Q: The target is the protocatechuate 4,5-dioxygenase beta chain from Burkholderiales, or possibly one domain of it: MSASRRPPVELHRLISELVRNPELVARLREAPDQVHEAFGVPEDQRAQLNADPRKALRDLEVHPNLQFKYLGARGLLKLAPATISPFLEKRGPDNGSDC

The starting binder is an antibody Fv: VH: QITLKESGPTLVKPTQTLTLTCTVSGFSLRDYFIHWIRQPPGKALEWLGVIFDENYIVYNAAFMSRLTITKDNSKNQVVLTMNNMDPVDTATYYCARSNGDDSPFDYWGQGTLVTVSS VL: DIQMTQSPSSLSASVGDRVTITCKASQDIDDDLAWYQQKPGKAPKLLIYDATSRATGVPDRFSGSGYGTDFTFTISSLQPEDIATYFCQQLNSSPWTFGQGTKLEIK

Here is the predicted structure of the unmutated complex.
């Protein structure tokens, strides 16, 4: 592994925007790499995210709070919480016939 | 230095409610997951649950009817409450930190033995 | 729940020996496995995560391998300070579950 590693500044900025932007959350779920690219996430980091987002977040040393927010936004959290924030809930037009 | 420390009673009578406090230092509690785990004497560790914040709390289904986990970021404390204690609940109780809900537990407290007996 | 079965339950070995401990998962858990060392009266210490990755500060003699259901933890050359109980944990499916542990002693 290279001794030189670029910090994930663009990815951190993207994740910070997810908190306030339900449309961005929907785009990230639908086309994650397009959103990564739009925020200027470096190509090598995008490749890691495309291959395995959980491992990428750990290897890039994304702050744990931001890892949680990213995975929540993408619907990739493995646990089924007893309580879930609106940020982690299903978003977009209500086409759930029973919710 | 990153530390976690469990505190609370060491002896509890059957049917009573156990309250344990995990006090953390060296990191911002707001930013991390805190798990509770127990180890009955001579048995495997058992995961009890995890909290990130008031909007993300997950309990092991086997215990969820008796557990409450809460978090006070300003006091650097996470509290476990377990109702209706029984002698089979005798165990060493640990709190531990992780970077994600499915991430390994990178720092653990020293544990506190809770004995449930008459 | 995913059951984690460790072998052996206990093991006695000499300083310098190669030690191997196995965990078998009751279903496919990819590489979502961690190994911990627990010395008597002390908290567990993370050694290996993602089946093969060594945690920071863990000596090179500790290694892990496996994918799917069969996992192996190895100490390449046993040292006196390695006396402990070792156990695995799966992080693939809730609830997170642990192997029963392997108690390692020096002959």
């Amino acid at each position: 592994m290279s001794a030189s590693r670029r910090p994930p500044v663009e990815l951190h900025r993207l994740i910070s925007e997810l908190v306030r932007n339900p449309e961005l959350v929907a785009r990230l779920r639908e086309a994650p790499d397009q959103v990564h690219e739009a925020f200027g996430v470096p190509e090598d980091q995008r490749a890691q995210l495309n291959a395995d987002p959980r491992k990428a977040l750990r290897d890039l040393e994304v702050h744990p709070n931001l890892q949680f927010k990213y995975l929540g936004a993408r619907g990739l959290l493995k646990l089924a919480p007893a309580t879930i924030s609106p940020f982690l809930e299903k978003r977009g037009p209500d086409n759930g016939s029973d919710c | 230095q990153i530390t976690l420390k469990e505190s609370g009673p060491t002896l509890v009578k059957p049917t009573q409610t156990l309250t344990l406090t995990c006090t953390v230092s060296g990191f911002s509690l707001r930013d991390y997951f805190i798990h509770w785990i127990r180890q009955p004497p001579g048995k495997a560790l058992e995961w009890l649950g995890v909290i990130f914040d008031e909007n993300y709390i997950v309990y092991n289904a086997a215990f969820m009817s008796r557990l409450t986990i809460t978090k006070d970021n300003s006091k650097n404390q996470v509290v476990l409450t377990m109702n209706n204690m029984d002698p089979v609940d005798t165990a060493t109780y640990y709190c531990a930190r992780s970077n994600g809900d499915d991430s390994p537990f990178d720092y653990w407290g020293q544990g506190t033995l809770v004995t449930v007996s008459s | 729940d995913i059951q984690m079965t460790q072998s052996p339950s206990s093991l006695s070995a000499s300083v310098g020996d190669r030690v191997t401990i196995t965990c078998k998962a009751s279903q496919d858990i990819d590489d979502d496995l961690a190994w911990y060392q627990q010395k008597p009266g002390k908290a567990p210490k993370l050694l290996i995560y993602d089946a093969t990755s060594r945690a920071t500060g863990v000596p090179d003699r500790f290694s892990g391998s496996g994918y799917g259901t069969d996992f192996t933890f190895t100490i390449s050359s046993l040292q006196p300070e390695d006396i402990a109980t070792y156990f695995c944990q799966q992080l693939n499916s809730s609830p997170w579950t642990f192997g029963q542990g392997t108690k390692l002693e020096i002959k």

What is the site like?

A: It combines helical residues, including Arg54, Arg58, Pro64, Asn65 and Phe68, with a loop carrying Leu77, Lys78 and Leu79. Target residues have no prefix, while H: and L: mark the binder's heavy and light chains, each numbered sequentially. All structures and binding effects here are computed, not measured, and may be mistaken.

Q: How does the mutant with H:F52L, H:D101L and L:L91F compare with the starting design?

A: Its predicted affinity is about the same, so the start remains the incumbent. H:Leu52 lies against Asn65 and Phe68, as the phenylalanine does. H:Leu101 trades the aspartate's hydrogen bonds to the Lys78 and Leu79 backbone for nonpolar contact with Leu71 and Leu77, and L:Phe91 loses a backbone hydrogen bond to Lys78. The binder shifts, and the new packing may offset the lost polar bonds.

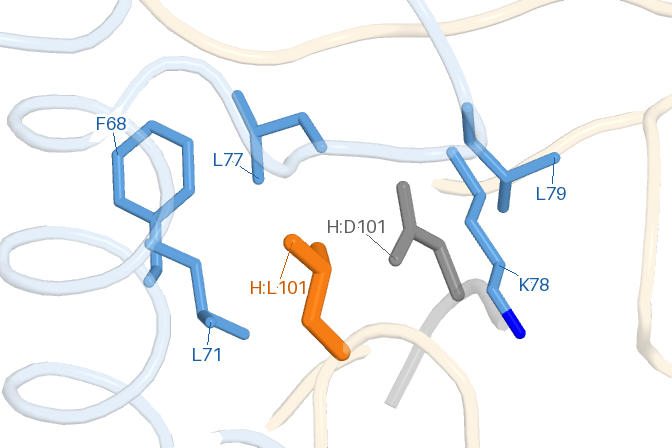
H:D101L near Leu71, Leu77, Lys78 and Leu79, with the old side chain gray, the new one orange and target residues blue. These views use one predicted model apiece and draw its polar contacts as dashes; some don't hold up in repeat predictions, and the text doesn't count them.

Q: Does pairing H:F52L with L:D31Y enhance binding?

A: No, it is predicted to reduce binding. In the incumbent, H:Phe52 meets Asn65 and Phe68, and L:Asp31 forms a salt bridge with Lys55. Tyrosine cannot supply that charge, which may matter, but the mutant cannot be placed reliably on the target, so its contacts are unknown.

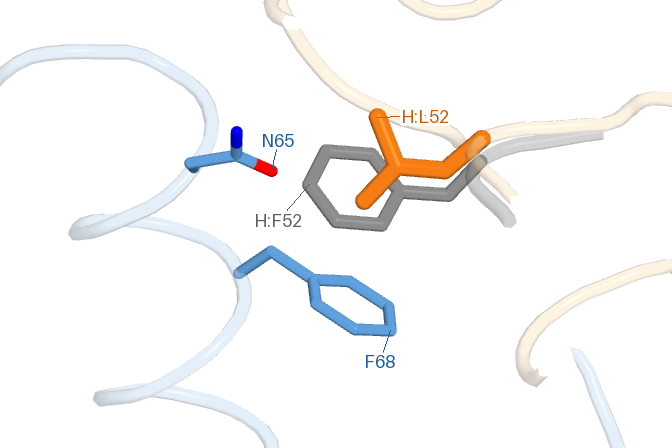
H:F52L beside target Asn65 and Phe68.

Q: Does the antibody bind better with H:F33R and L:D32E?

A: No, it is expected to bind worse. H:Phe33 normally rests against Phe68, and L:Asp32 pairs with Lys78. Arginine would bring charge to a nonpolar contact, and glutamate would lengthen one arm of a salt bridge. Either could hurt, though the mutant's modelled position is too uncertain to tell.

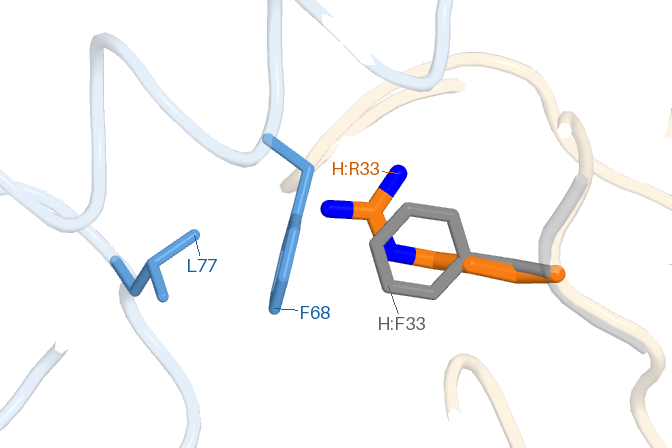
H:F33R near Phe68 and Leu77, with the mutant overlaid on the incumbent's pose.

Q: Is combining H:F52V and H:I57K neutral for binding?

A: No, the predicted benefit is large, and this mutant becomes the incumbent. H:Val52 keeps the contact with Phe68 but leaves Asn65. H:Lys57 has no lasting partner, whereas the isoleucine's backbone bonds to Ala82.

The binder also moves. H:Asp101 gains a salt bridge with Arg54, H:Val50 reaches Leu79, H:Arg30 replaces H:Asp31 in hydrogen bonding to Asn65, and H:Tyr32 draws back from Pro64. The smaller valine may let the antibody settle more favorably, but neither mutation is seen alone.

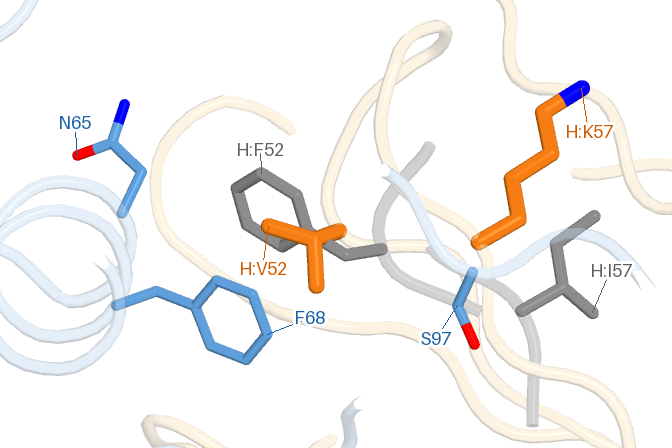
H:I57K and H:F52V with target Asn65, Phe68 and Ser97.

Q: How does the mutant with H:D101V and L:S94Y measure up to the incumbent?

A: Its predicted affinity falls short. H:Val101 touches Phe68, Leu71 and Leu77, but cannot reproduce the aspartate's salt bridge to Arg54 or its hydrogen bonds to the Lys78 and Leu79 backbone. L:Tyr94 makes fuller contact with Leu79 than the serine does, yet the binder shifts and H:Trp47 and H:Val50 lose that leucine. The new contacts apparently do not repay the losses.

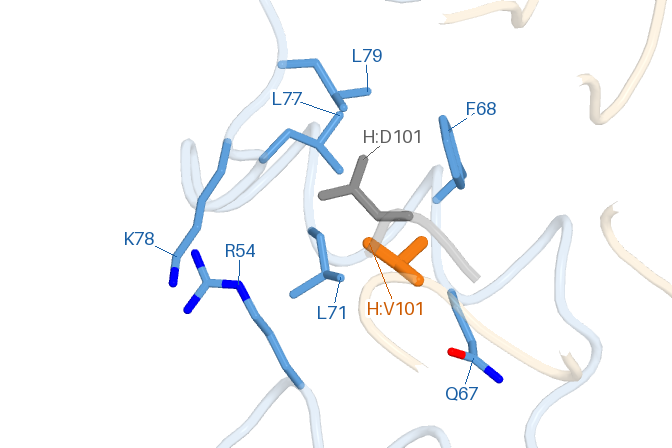
H:D101V among Arg54, Phe68, Leu71, Leu77, Lys78 and Leu79.

Q: Do H:Y32L, H:V50A and H:Y56T together strengthen binding?

A: No, they weaken predicted binding sharply. In the incumbent, H:Tyr32 grazes Pro64, H:Val50 meets Leu79, and H:Tyr56 covers Phe68 and Leu77 while hydrogen bonding to the Leu79 backbone. Shrinking all three may remove too much packing, although there is no dependable model of the mutant complex to confirm it.

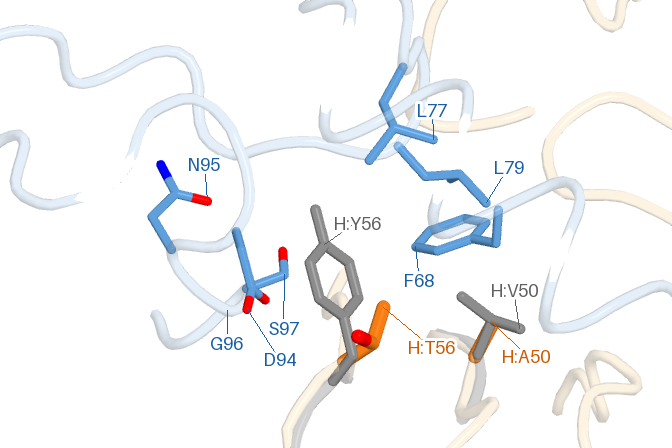
H:Y56T and H:V50A overlaid on the incumbent's pose, near Phe68, Leu77 and Leu79.

Q: Is binding better with H:Y56T, H:N99Y and L:N92D?

A: No, it is computed to be about the same, and the incumbent stays. H:Thr56 retains Phe68 but gives up the tyrosine's contacts with Leu77 and Leu79. H:Tyr99 meets Pro64 as the asparagine does, and L:92 only brushes Lys78 either way. New contacts from H:Phe33 to Leu79 and H:Val52 to Asn65 may compensate. The ring at H:56 seems dispensable in this combination.

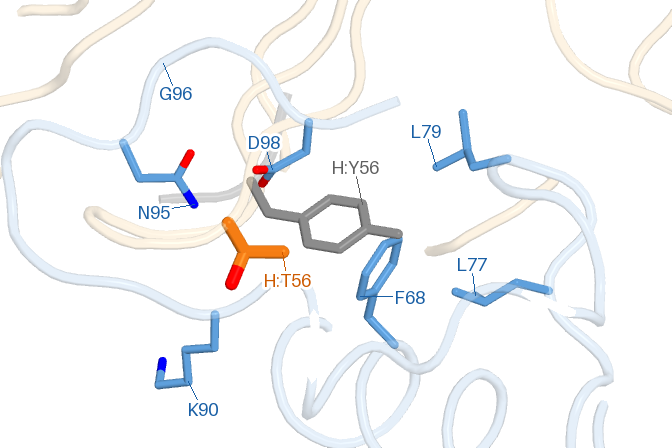
H:Y56T beside Phe68, Leu77 and Leu79.

Q: Are H:Y32R and H:D102E a neutral pair?

A: No, they are predicted to be detrimental. H:Arg32 makes more contact with Pro64 than the tyrosine does, and H:Glu102 preserves the aspartate's salt bridges to Arg54 and Lys78. These contacts do not explain the decline.

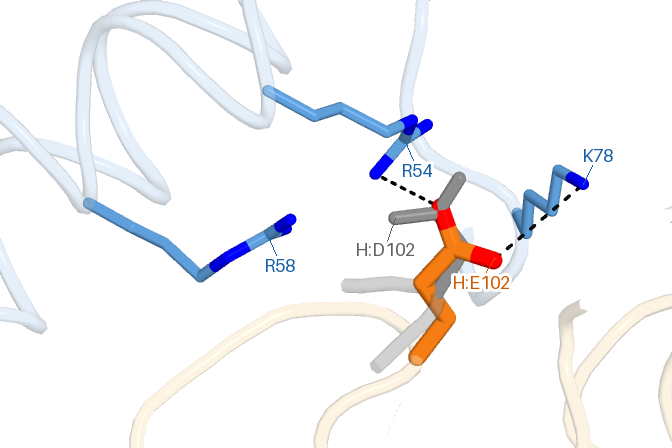
H:D102E with Arg54, Arg58 and Lys78.

Q: Where does the mutant with H:F33L, H:S103G and L:D50P stand against the incumbent?

A: Far below it in predicted affinity. H:Leu33 stays on Phe68 but exchanges Pro64 for Asn65. H:Gly103 and L:Pro50 lose their predecessors' faint contacts with Arg58. Elsewhere, H:Asp102 loses its salt bridge to Lys78, and H:Val50 leaves Leu79. Glycine loosens a backbone and proline constrains it, so altered loop shapes are a plausible cause.

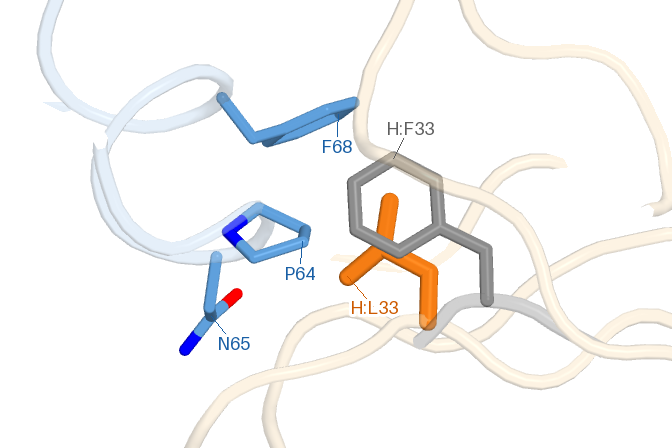
H:F33L near Pro64, Asn65 and Phe68.

Q: Does H:D31M with H:Y59W enhance binding?

A: No, modelled binding is essentially unaltered, and neither is kept. H:Met31 lies against Glu61 and His63, whereas the aspartate meets Pro64. H:Trp59 reaches Asn95 and Gly96, where the tyrosine has no stable contact. However, H:Arg30 loses its bond to Asn65 and H:Asp101 leaves Phe68, so gains and losses may cancel.

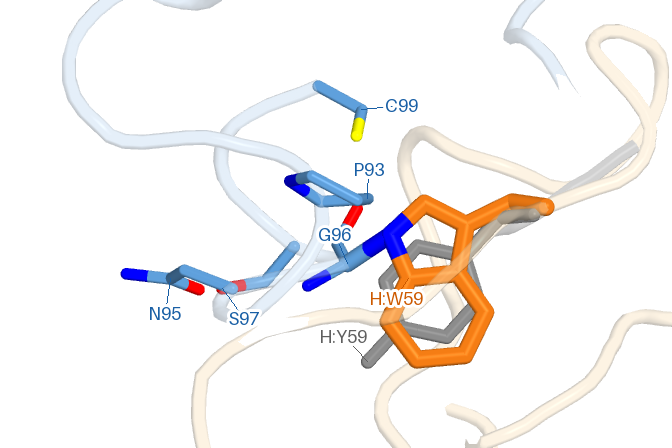
H:Y59W near Asn95 and Gly96, with the incumbent overlaid on the mutant's pose.

Q: Does the antibody bind better with H:Y56F, H:K57R and H:N99Y?

A: No, the prediction is worse. Lacking the hydroxyl, H:Phe56 loses the hydrogen bond to Leu79. It keeps Phe68 and swaps Leu77 for Thr83 and Ile84. H:57 still has no settled partner, and H:99 still meets Pro64. The lost bond may contribute, as may a broken one between H:Arg30 and Asn65, but the neutral mutant containing H:Y56T loses both too, so the cause is unclear.

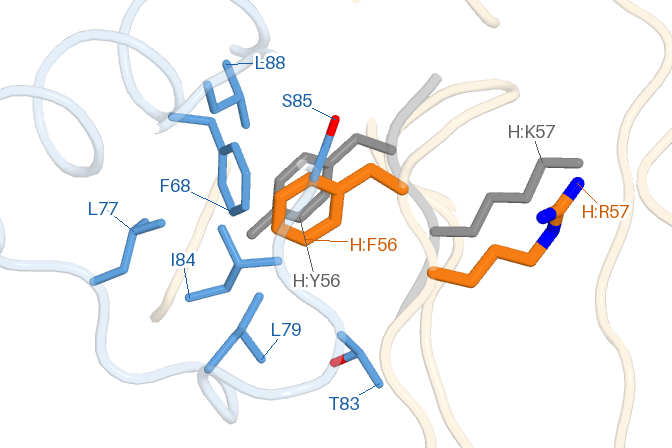
H:Y56F and H:K57R with Phe68, Leu77, Leu79, Thr83 and Ile84.

Q: Is H:F33L plus L:N92D a neutral change?

A: No, it is predicted to be beneficial, and both pass into the new incumbent. H:Leu33 preserves the phenylalanine's contacts with Pro64 and Phe68, while L:Asp92 turns a glancing contact with Lys78 into a salt bridge. H:Asp102 adds a bridge to Arg58, H:Asn99 gains a backbone hydrogen bond to Gln67, and H:Val52 reaches Asn65. Better charge pairing may explain the gain, but each mutation also appears in a mutant that brings no improvement, so context seems to matter.

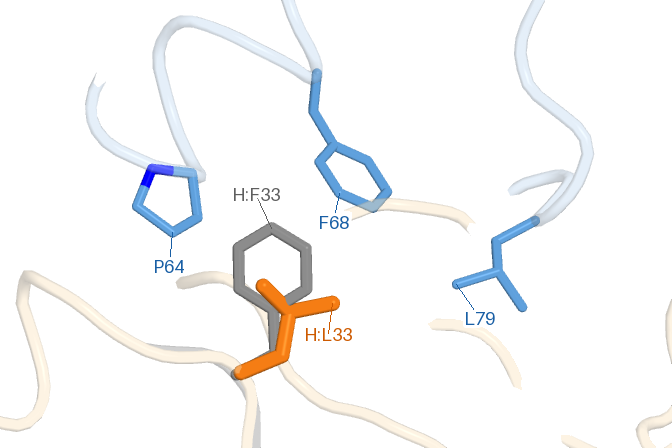
H:F33L near Pro64, Phe68 and Leu79, with the previous binder overlaid on the new pose.

Q: How does the mutant with H:N99S and H:D101I compare with this incumbent?

A: It falls short in computed affinity. H:Ser99 keeps the backbone bond to Gln67. H:Ile101 retains only Phe68, losing the Arg54 salt bridge and the hold on the loop from Leu77 to Leu79. The binder shifts, taking H:Trp47 and H:Val50 off Leu79. The resemblance to the H:D101V mutant suggests that the aspartate helps anchor this arrangement.

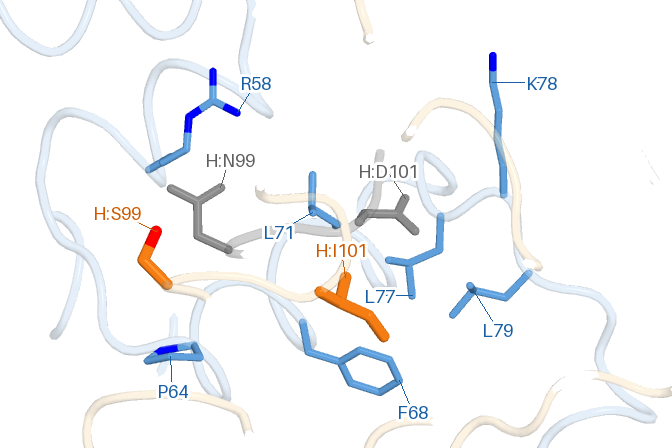
H:D101I and H:N99S among Pro64, Phe68, Leu77, Lys78 and Leu79.

Q: Do H:R30M and H:L33D improve binding?

A: No, they are expected to reduce it. H:30 stays peripheral, skimming Asn65 instead of Pro64. H:Asp33 still touches Phe68 but loses Pro64, and the bridge from L:Asp92 to Lys78 disappears. Taking a carboxylate out of water to place it against a nonpolar ring is probably costly.

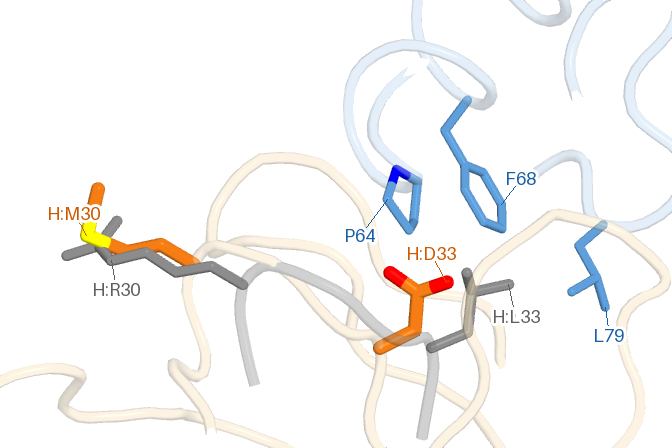
H:L33D and H:R30M with Pro64, Phe68 and Leu79.

Q: Is binding better with H:D31N, H:Y56I and H:K57R?

A: Yes, it is predicted to be better, and this mutant becomes the incumbent. H:Asn31 keeps the aspartate's hydrogen bond to His63. H:Ile56 sits against Asn65 and Phe68, giving up the tyrosine's contacts with Leu77, Leu79 and Pro81. H:Arg57 grazes Asp94, Gly96 and Ser97 instead of Ala82. H:Asn99 gains contact with Arg58, while H:Val50 leaves Leu79 and L:Asp92 loses its salt bridge. Isoleucine may fit the helix surface well, but these mixed changes do not clearly account for the gain.

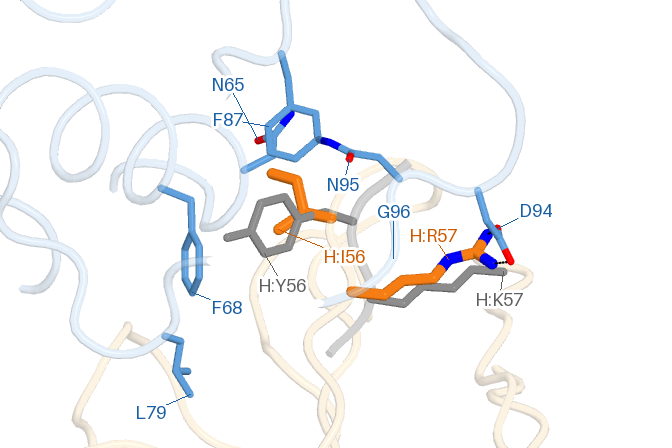
H:Y56I and H:K57R near Asn65, Phe68, Leu79, Asp94 and Gly96.

Q: Which design comes out best overall?

A: That one, with predicted binding far better than the start and a confidently modelled interface. Relative to the start it carries H:D31N, H:F33L, H:F52V, H:Y56I, H:I57R and L:N92D.

Its sequence is: VH: QITLKESGPTLVKPTQTLTLTCTVSGFSLRNYLIHWIRQPPGKALEWLGVIVDENIRVYNAAFMSRLTITKDNSKNQVVLTMNNMDPVDTATYYCARSNGDDSPFDYWGQGTLVTVSS VL: DIQMTQSPSSLSASVGDRVTITCKASQDIDDDLAWYQQKPGKAPKLLIYDATSRATGVPDRFSGSGYGTDFTFTISSLQPEDIATYFCQQLDSSPWTFGQGTKLEIK

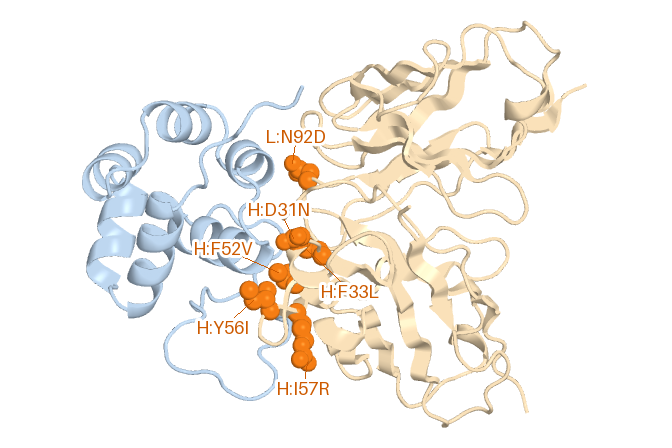
The whole final complex, with the target pale blue, the binder pale orange and side chains that differ from the start as orange spheres.

Q: What does this target want from a binder?

A: The predictions favor acidic side chains facing its basic patch. H:Asp101 pairs with Arg54 and bonds to the Lys78 and Leu79 backbone, H:Asp102 bridges Arg54, Arg58 and Lys78, and L:Asp32 also pairs with Lys78.

Around Pro64, Asn65 and Phe68, they favor modest aliphatic side chains, namely H:Leu33, H:Val52 and H:Ile56, although each arrives alongside other mutations. Leu79 takes nonpolar cover from H:Trp47, H:Val58 and L:Trp96. H:Asn31 adds a hydrogen bond to His63, and backbone hydrogen bonds link H:Asn99 to Gln67 and L:Leu91 to Lys78.

With the same caution about combined mutations, the predictions argue against either charge at H:33, valine or isoleucine at H:101, shrinking H:32, H:50 and H:56 together, and combining glycine at H:103 with proline at L:50. They favor keeping the acids paired and the contacts around Phe68 largely nonpolar.